The target is a putative TPR domain-containing protein from Roseibium, or possibly one domain of it.

Target sequence: MAEKLAEENEVFVSEGAVASTPLTEEDCRALKSLAAYQLRYGETDEAIALLLVNRRLWPEDMDTLRLLAQALLKTGHTDAAETILDELDDLDPRAAKSDKPLLLRSVVLLRRMKMTEARKAFLQYLNRRRSKGGMHAR

Starting nanobody, numbered sequentially like the target: EVQLVESGGGLVQPGGSLRLSCAASDYFFLIPEMGWYRQAPGKGREFVAAITLFGETNYADSVKGRFTISRDNSKNTVYLQMNSLRAEDTAVYYCAAEDLDFDDYDYWGQGTQVTVSS

This is the structural model for those sequences.
């Protein structure tokens, strides 16, 4: 489902830009917030649908790509998630090395049975997370 | 929303053993870190043990050598083997888990009572 939706979204974008939409940067933020809410409290497939719309309309929005990769991993779509993470790397390599994308990449690597690389990425994630506090006292 | 369900608590004599389990319901992806906390009557919640997706463990000094945490990633289930139990281990034990991308949020179970008394 999610891979098919992603492929259909890419085909739609290649056939023509979504011209003259009334949507603004405020709308982009609102759709991301709703998708994040669905991802946490609702249906992950609905989050994916919202994020695919955002990706088509704002293809370089880093938060949209990160949330989409997270949602795809939660539903077991590892190939699609890896594609999105690669897109993130290409758009902004520094953002790709922040804690959240590192965690998502480590899960992709684990599912691909690349244990050494997965563990390395995961340890980098843990190091960056520690600066935020957050997790239980250790 | 992920829900954590603890089991395995109960009443045991000093020196005895218990095995706690915690399963993530309605969830099929790998949880990066899961762990156990406990809260004794009149005290704050304290860290007991945690285990990462890759099997790295961390223990509170008070339980090191007596408790062993392990995890089954295929079931998103974590276990706490508690040996050589002492009266001071009496508490409600809570399972906790980290989501993939919510750096300010942890999921918590409802807790399971462990009572160590003669």
């Amino acid at each position: 489902m999610a891979e098919k939706l992603a492929e259909e979204n890419e085909v739609f974008v290649s056939e023509g830009a979504v011209a003259s939409t009334p949507l603004t940067e405020e709308d982009c933020r609102a759709l991301k917030s709703l998708a994040a809410y669905q991802l946490r409290y609702g249906e992950t497939d609905e989050a994916i649908a919202l994020l695919l719309v955002n990706r088509r309309l704002w293809p370089e929005d880093m938060d949209t790509l990160r949330l989409l990769a997270q949602a795809l991993l939660k539903t077991g779509h590892t190939d699609a998630a890896e594609t999105i993470l690669d897109e993130l790397d290409d758009l902004d390599p520094r953002a790709a090395k922040s804690d959240k994308p590192l965690l998502l990449r480590s899960v992709v690597l684990l599912r691909r049975m690349k244990m050494t690389e997965a563990r390395k990425a995961f340890l980098q994630y843990l190091n960056r997370r520690r600066s935020k506090g957050g997790m239980h006292a250790r | 929303e992920v829900q954590l369900v603890e089991s395995g608590g109960g009443l045991v004599q000093p020196g005895g053993s218990l095995r706690l389990s915690c399963a993530a319901s309605d969830y099929f992806f790998l949880i990066p870190e899961m762990g156990w906390y406990r809260q004794a009557p009149g005290k704050g919640r304290e860290f007991v043990a945690a285990i990462t997706l890759f099997g790295e463990t961390n223990y509170a000094d008070s339980v090191k050598g007596r408790f062993t945490i392990s995890r089954d990633n295929s079931k998103n289930t974590v276990y706490l083997q508690m040996n050589s139990l002492r009266a001071e281990d009496t508490a409600v034990y809570y399972c906790a888990a980290e989501d993939l991308d919510f750096d300010d949020y942890d999921y918590w179970g409802q807790g399971t009572q462990v009572t160590v008394s003669s």

Every structure and binding change here is predicted and scored by computer, not measured in the lab.

Round 1 makes the binder substitutions E98Q and D101Y in CDR3, and the variant scores level with the starting design. Q98 keeps a hydrogen bond to target Y125 and trades the salt bridge with R129 for another hydrogen bond. Y101 rests against target Q70 and K74, where the aspartate made little contact. Gains and losses may cancel, and the starting sequence remains the working design.

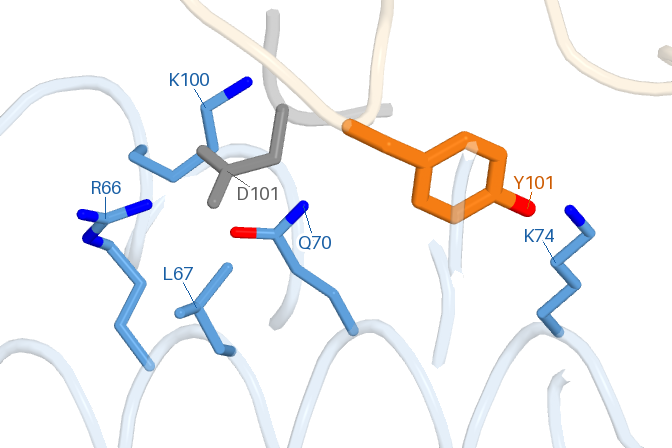
D101Y near target Q70 and K74, with the old side chain gray, the new one orange and target residues blue. Only one of the repeated predictions is pictured each time, with dashes for its possible hydrogen bonds; the text counts only contacts that most of the models share.

Round 2 pairs P32K in CDR1 with L100F in CDR3, and is inferior by the score. No reliable binding pose emerges. Binder P32 lay against target L103 and F122, and binder L100 against target L103 and L104. A charged lysine and a bulky ring may each fit this hydrophobic patch poorly. Both are dropped.

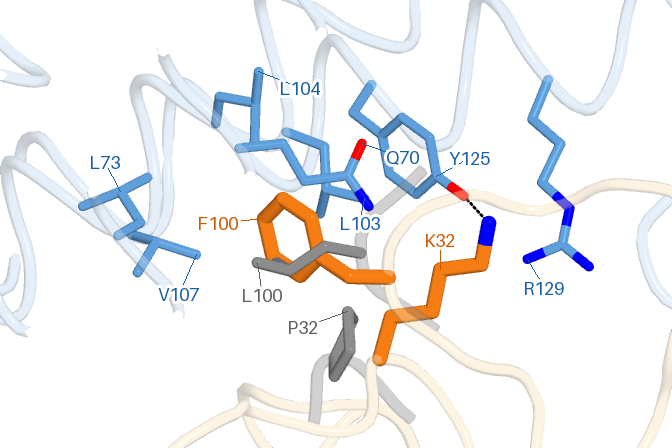
L100F and P32K with target L103, L104 and Y125.

In round 3, Y27E in CDR1 and A96S in CDR3 leave predicted affinity essentially unchanged. Neither original residue held a lasting contact; E27 only grazes target K74, and S96 stays out of contact. Both positions seem peripheral here, and neither substitution is kept.

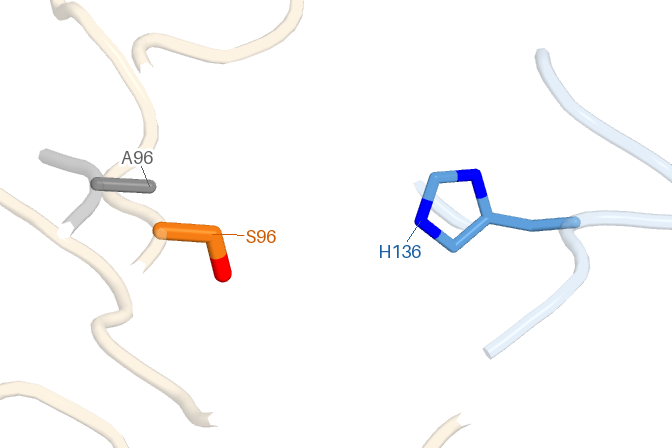
A96S with target H136.

Round 4 combines E56I in CDR2 with F102Y in CDR3, a pair expected to enhance affinity. Binder position 56 gives up a salt bridge to target R119, and position 102 loses its packing on target R40. Neither new side chain makes much contact. However, binder D99 now pairs with target R40 and binder L30 reaches target K74, so the benefit may come from a resettled interface. This becomes the working design.

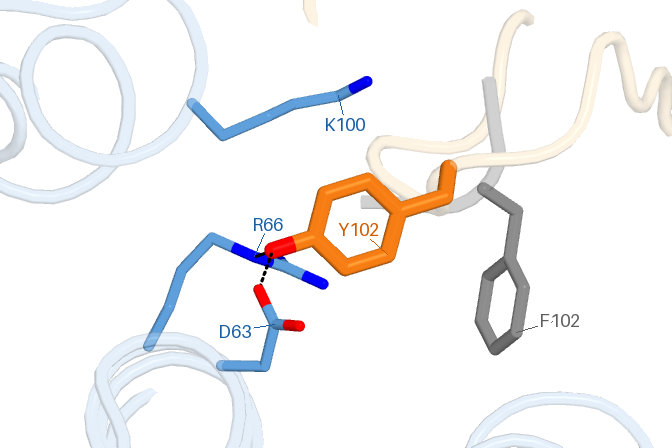
F102Y near target R66 and K100, with the old binder laid onto the new pose.

With G35F in CDR1 and Y105L and Y107F in CDR3, round 5 scores below the working design. F107 packs against target R40, but F35 loses the glycine's slight contact with target M135, and position 105 remains unengaged. Framework residue F47 also lets go of target H136. A large ring replacing glycine could disturb this face of the nanobody. All three are discarded.

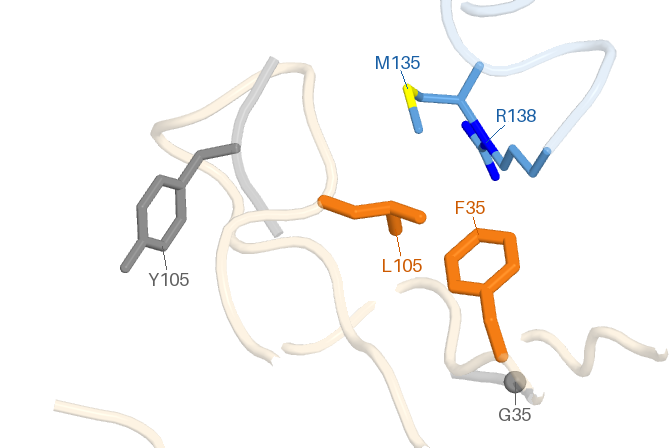
Y105L and G35F near target M135 and R138, with the old binder laid onto the new pose.

Round 6 introduces F54N in CDR2 with A97V and Y107K in CDR3, and is expected to reduce affinity sharply. The complex cannot be modelled with confidence. Binder F54 sat among target L110, A118, R119 and F122, whereas the other two positions were marginal. A small polar asparagine probably cannot fill the ring's largely nonpolar site. The working design stands.

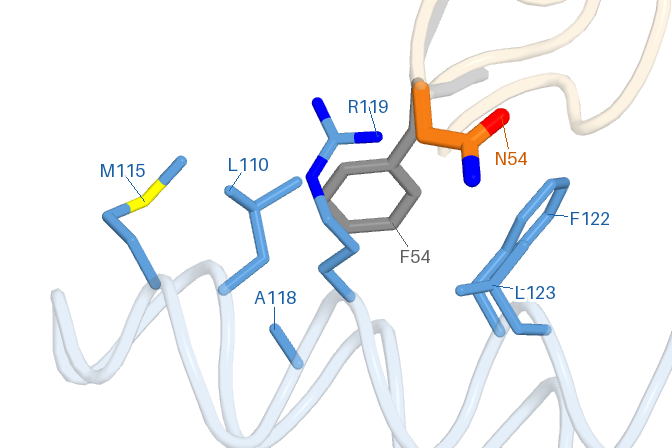
F54N among target L110, A118, R119 and F122, with the variant laid onto the earlier pose.

Round 7 tries E33L in CDR1, F54L and E98K, and scores far below the working design, with no dependable pose. Both binder glutamates formed salt bridges to target R129; now one is uncharged and the other positive. Leucine keeps position 54 hydrophobic but lacks the broad ring. Either loss could be responsible, and nothing is retained.

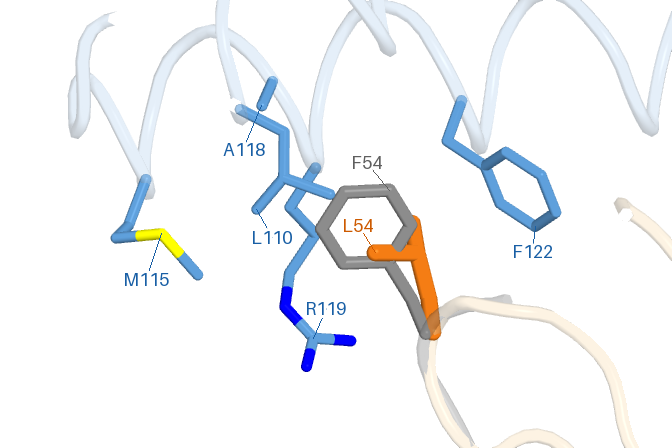
F54L beside target L110, A118 and F122, with the variant laid onto the earlier pose.

The substitutions of round 8, E33M, E98D and Y107W, are much inferior by the score and leave the pose uncertain. Methionine cannot form a salt bridge with target R129, and aspartate, though acidic, may be too short to reach it. Tryptophan adds bulk where the tyrosine only brushed target R40. The set is rejected.

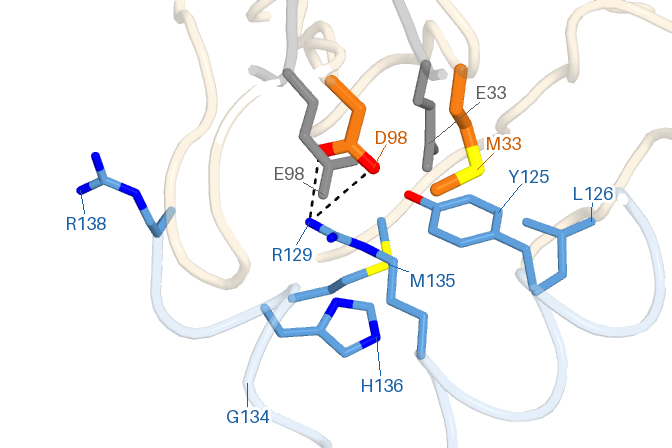
E98D and E33M around target Y125, R129 and M135.

In round 9, Y27L, P32L and L100Y are expected to reduce affinity greatly. No convincing pose forms. Binder Y27 hardly met the target, but P32 packed against target L103 and Y125, and binder L100 against target Q70 and L103. Since leucine is also nonpolar, proline's shape or rigidity may matter, or tyrosine may be too large at 100. None is kept.

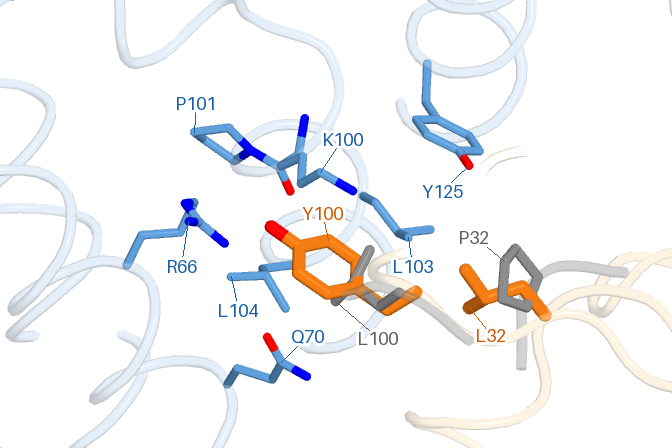
L100Y and P32L near target Q70, L103 and Y125.

Round 10 brings N58L in CDR2 together with L100M and D104S in CDR3, and scores far below the working design. Its pose is unresolved. Binder N58 and D104 had only glancing contacts, with target H136 and K132 respectively. Suspicion therefore falls on position 100, where flexible methionine may pack less well than branched leucine. The variant is set aside.

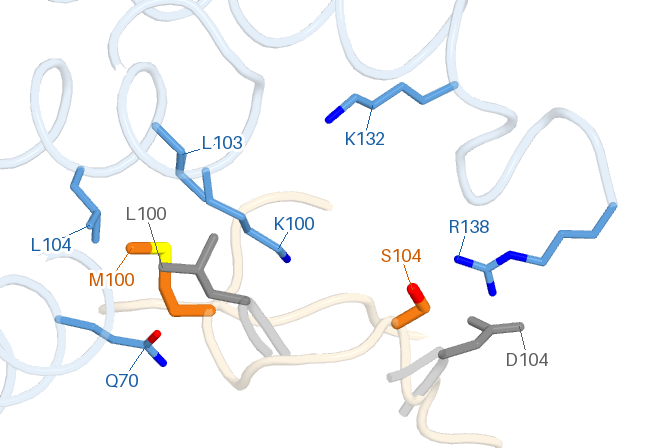
L100M and D104S with target L103, L104 and K132.

Round 11 makes P32Y, L100T and Y105E, and is markedly inferior by the score, again without a trustworthy pose. Binder Y105 had no stable contact to lose. The other two substitutions alter both sides of the packing around target L103, where tyrosine may crowd the site and polar threonine underfill it. The working design is unchanged.

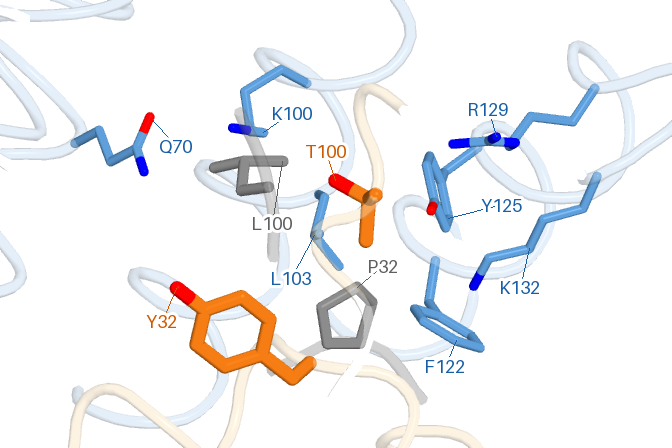
L100T and P32Y near target L103, F122 and Y125.

For round 12 the substitutions are Y27F, Y105L and the CDR3 change D106E, and the variant scores above the working design. Their own contacts do not explain why: position 27 still skims target K74, and the others remain unengaged. Elsewhere, binder E33 gains a hydrogen bond to the backbone of target M135, while binder A50 and N58 settle against target M135 and H136. All three are carried forward.

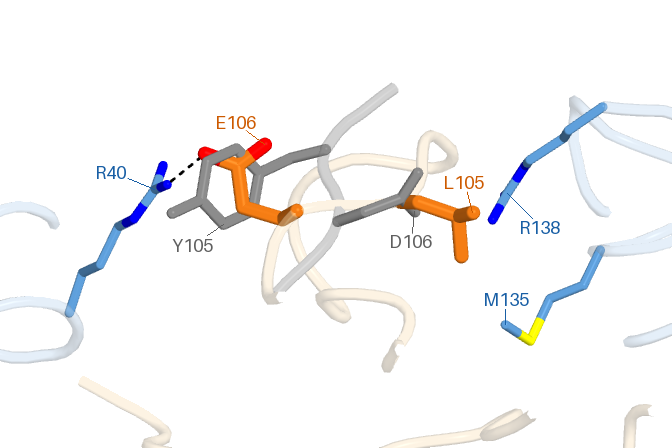
Y105L and D106E near target R40, M135 and R138, with the old binder laid onto the new pose.

Round 13 changes CDR3 with L100I, L105E and E106L, and is superior by the score. I100 preserves the packing on target Q70 and L103 and adds K100, suggesting that a branched hydrophobe of leucine's size suits the site. Binder L106 lies against target M135 and R138, where the glutamate had no lasting contact, and E105 just reaches R138. The added packing plausibly helps, and this becomes the working design.

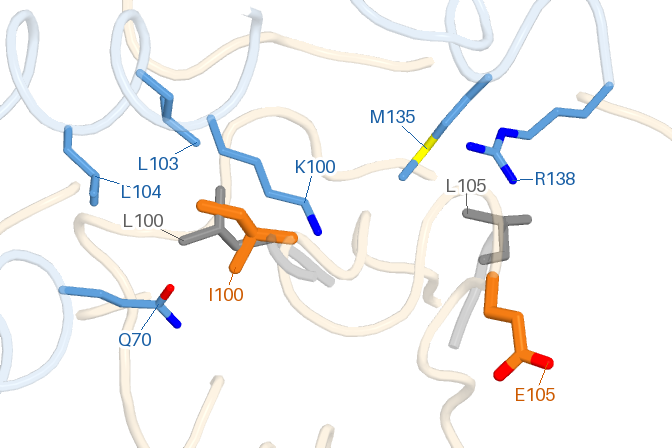
L100I and L105E with target Q70, L103 and R138.

In round 14, L53D in CDR2 and L106R are expected to reduce affinity severely. Binder D53 loses the leucine's contact with target F122. Binder R106 gives up target M135 and R138 and brings a positive charge close to R129. The whole pose shifts, probably because charges now occupy two hydrophobic contact sites. Both leucines stay.

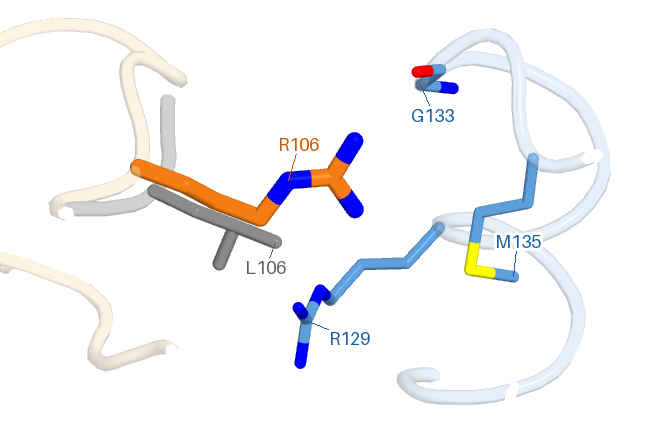
L106R near target R129 and M135, with the old binder laid onto the new pose.

Round 15, with A50W in CDR2 and D101Q, scores below the working design. Q101 keeps the hydrogen bond to target Q70 and adds contacts with A36 and L39. However, W50 loses the alanine's packing on target M135, and binder E33, Y37 and F47 lose contacts with that residue too. The tryptophan probably crowds the methionine out. Neither substitution is adopted.

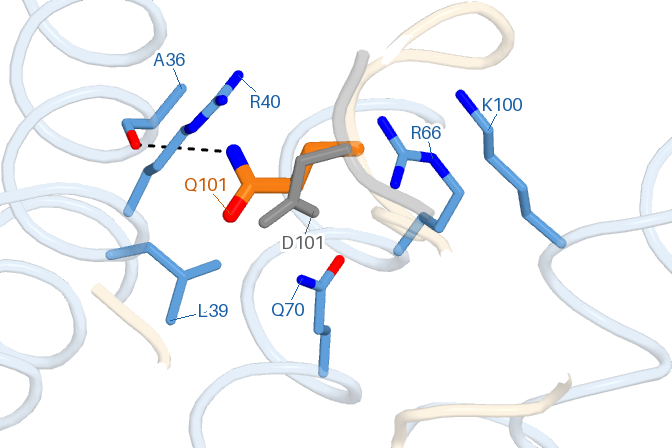
D101Q among target A36, L39, R40 and Q70.

Round 16 tests E33W and E98R, which together are far inferior by the score. Both salt bridges to target R129 disappear, as do hydrogen bonds to target Y125 and the M135 backbone. W33 finds no stable partner, and R98 probably repels the nearby target R129. The glutamates are retained.

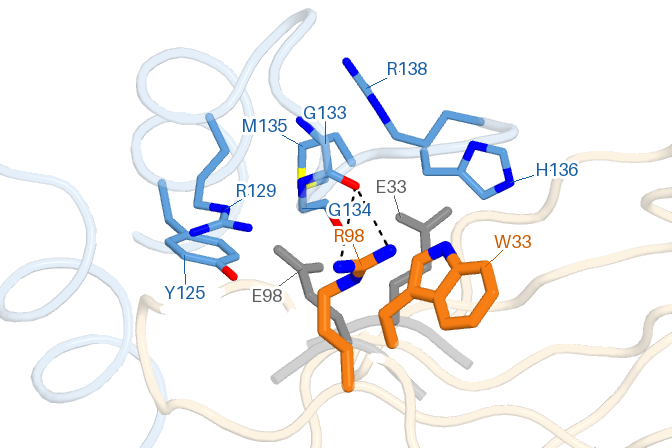
E98R and E33W around target Y125, R129 and M135.

Round 17 substitutes L30G in CDR1 and D101P, and is expected to reduce affinity. Glycine has no side chain to continue the packing on target V107, and proline cannot keep the hydrogen bond to target Q70. Binder D99 also loses its salt bridge to target R40. New contacts from binder Y102 apparently do not compensate, and the pair is dropped.

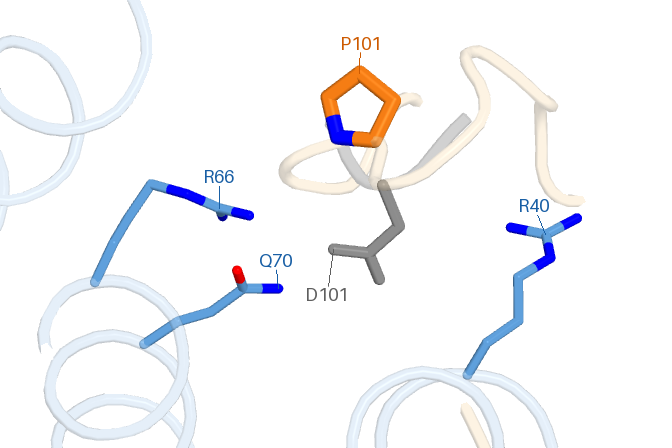
D101P near target R40, R66 and Q70.

In round 18, D104S and Y107F are expected to enhance affinity, and both are kept. S104 remains at the fringe of target R130 and R138, and F107 loses the tyrosine's contact with target R40. The gain seems indirect: binder F27 now packs on target R40, F29 on target Q70 and L30 on target L103. Both substitutions appeared earlier in lower-scoring combinations, so a group's result need not apply to each member.

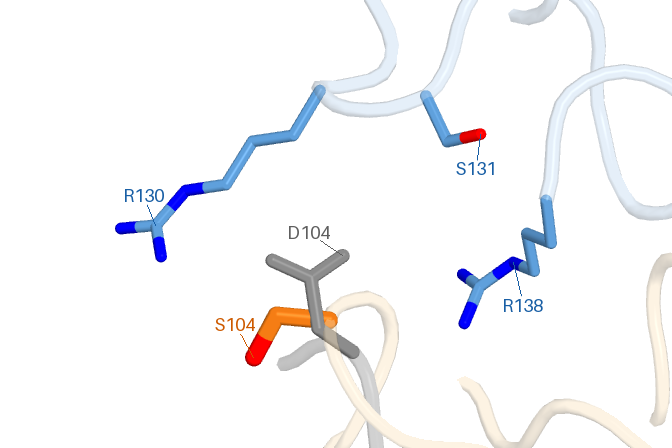
D104S beside target R130, S131 and R138.

This last variant is the best overall, scoring far above the start with a confidently modelled interface. Relative to the start, it carries Y27F, E56I, L100I, F102Y, D104S, Y105E, D106L and Y107F.

Final sequence: EVQLVESGGGLVQPGGSLRLSCAASDFFFLIPEMGWYRQAPGKGREFVAAITLFGITNYADSVKGRFTISRDNSKNTVYLQMNSLRAEDTAVYYCAAEDIDYDSELFWGQGTQVTVSS

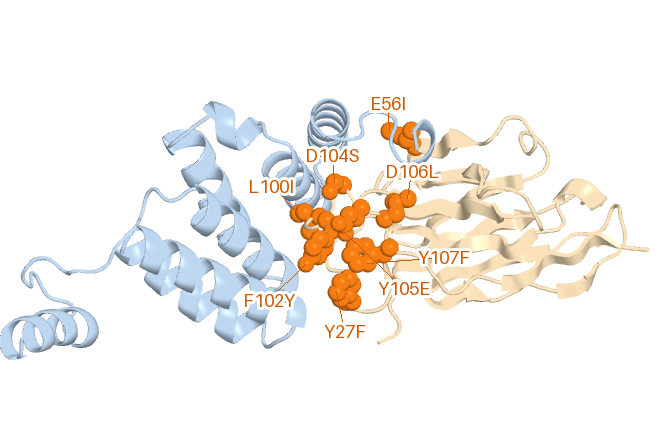
The final complex, with the target pale blue, the binder pale orange and side chains that differ from the start as orange spheres.

Because substitutions always came in groups, individual preferences remain inferences. On the target's hydrophobic helical surface, the predictions favor binder F54 against target L110, A118, R119 and F122, with binder L53 also on F122. They favor leucine at binder position 30, proline at 32 and isoleucine or leucine at 100, all gathered around target L103.

The target's arginines call for acidic partners in the models. Binder E33 and E98 pair with target R129, although glutamine at 98 was tolerated in one combination. Binder D99 and D101 pair with target R40, which also meets the aromatic binder residues F27 and Y102. Target M135 is best accommodated by a small residue at binder position 50, framework Y37 and F47 alongside, and leucine at 106.

The predictions disfavor positive charge at binder positions 98 and 106, near target R129, and charge or polarity at 53 and 54. They also argue against large rings at binder positions 35, 50 and 100, and against replacing P32.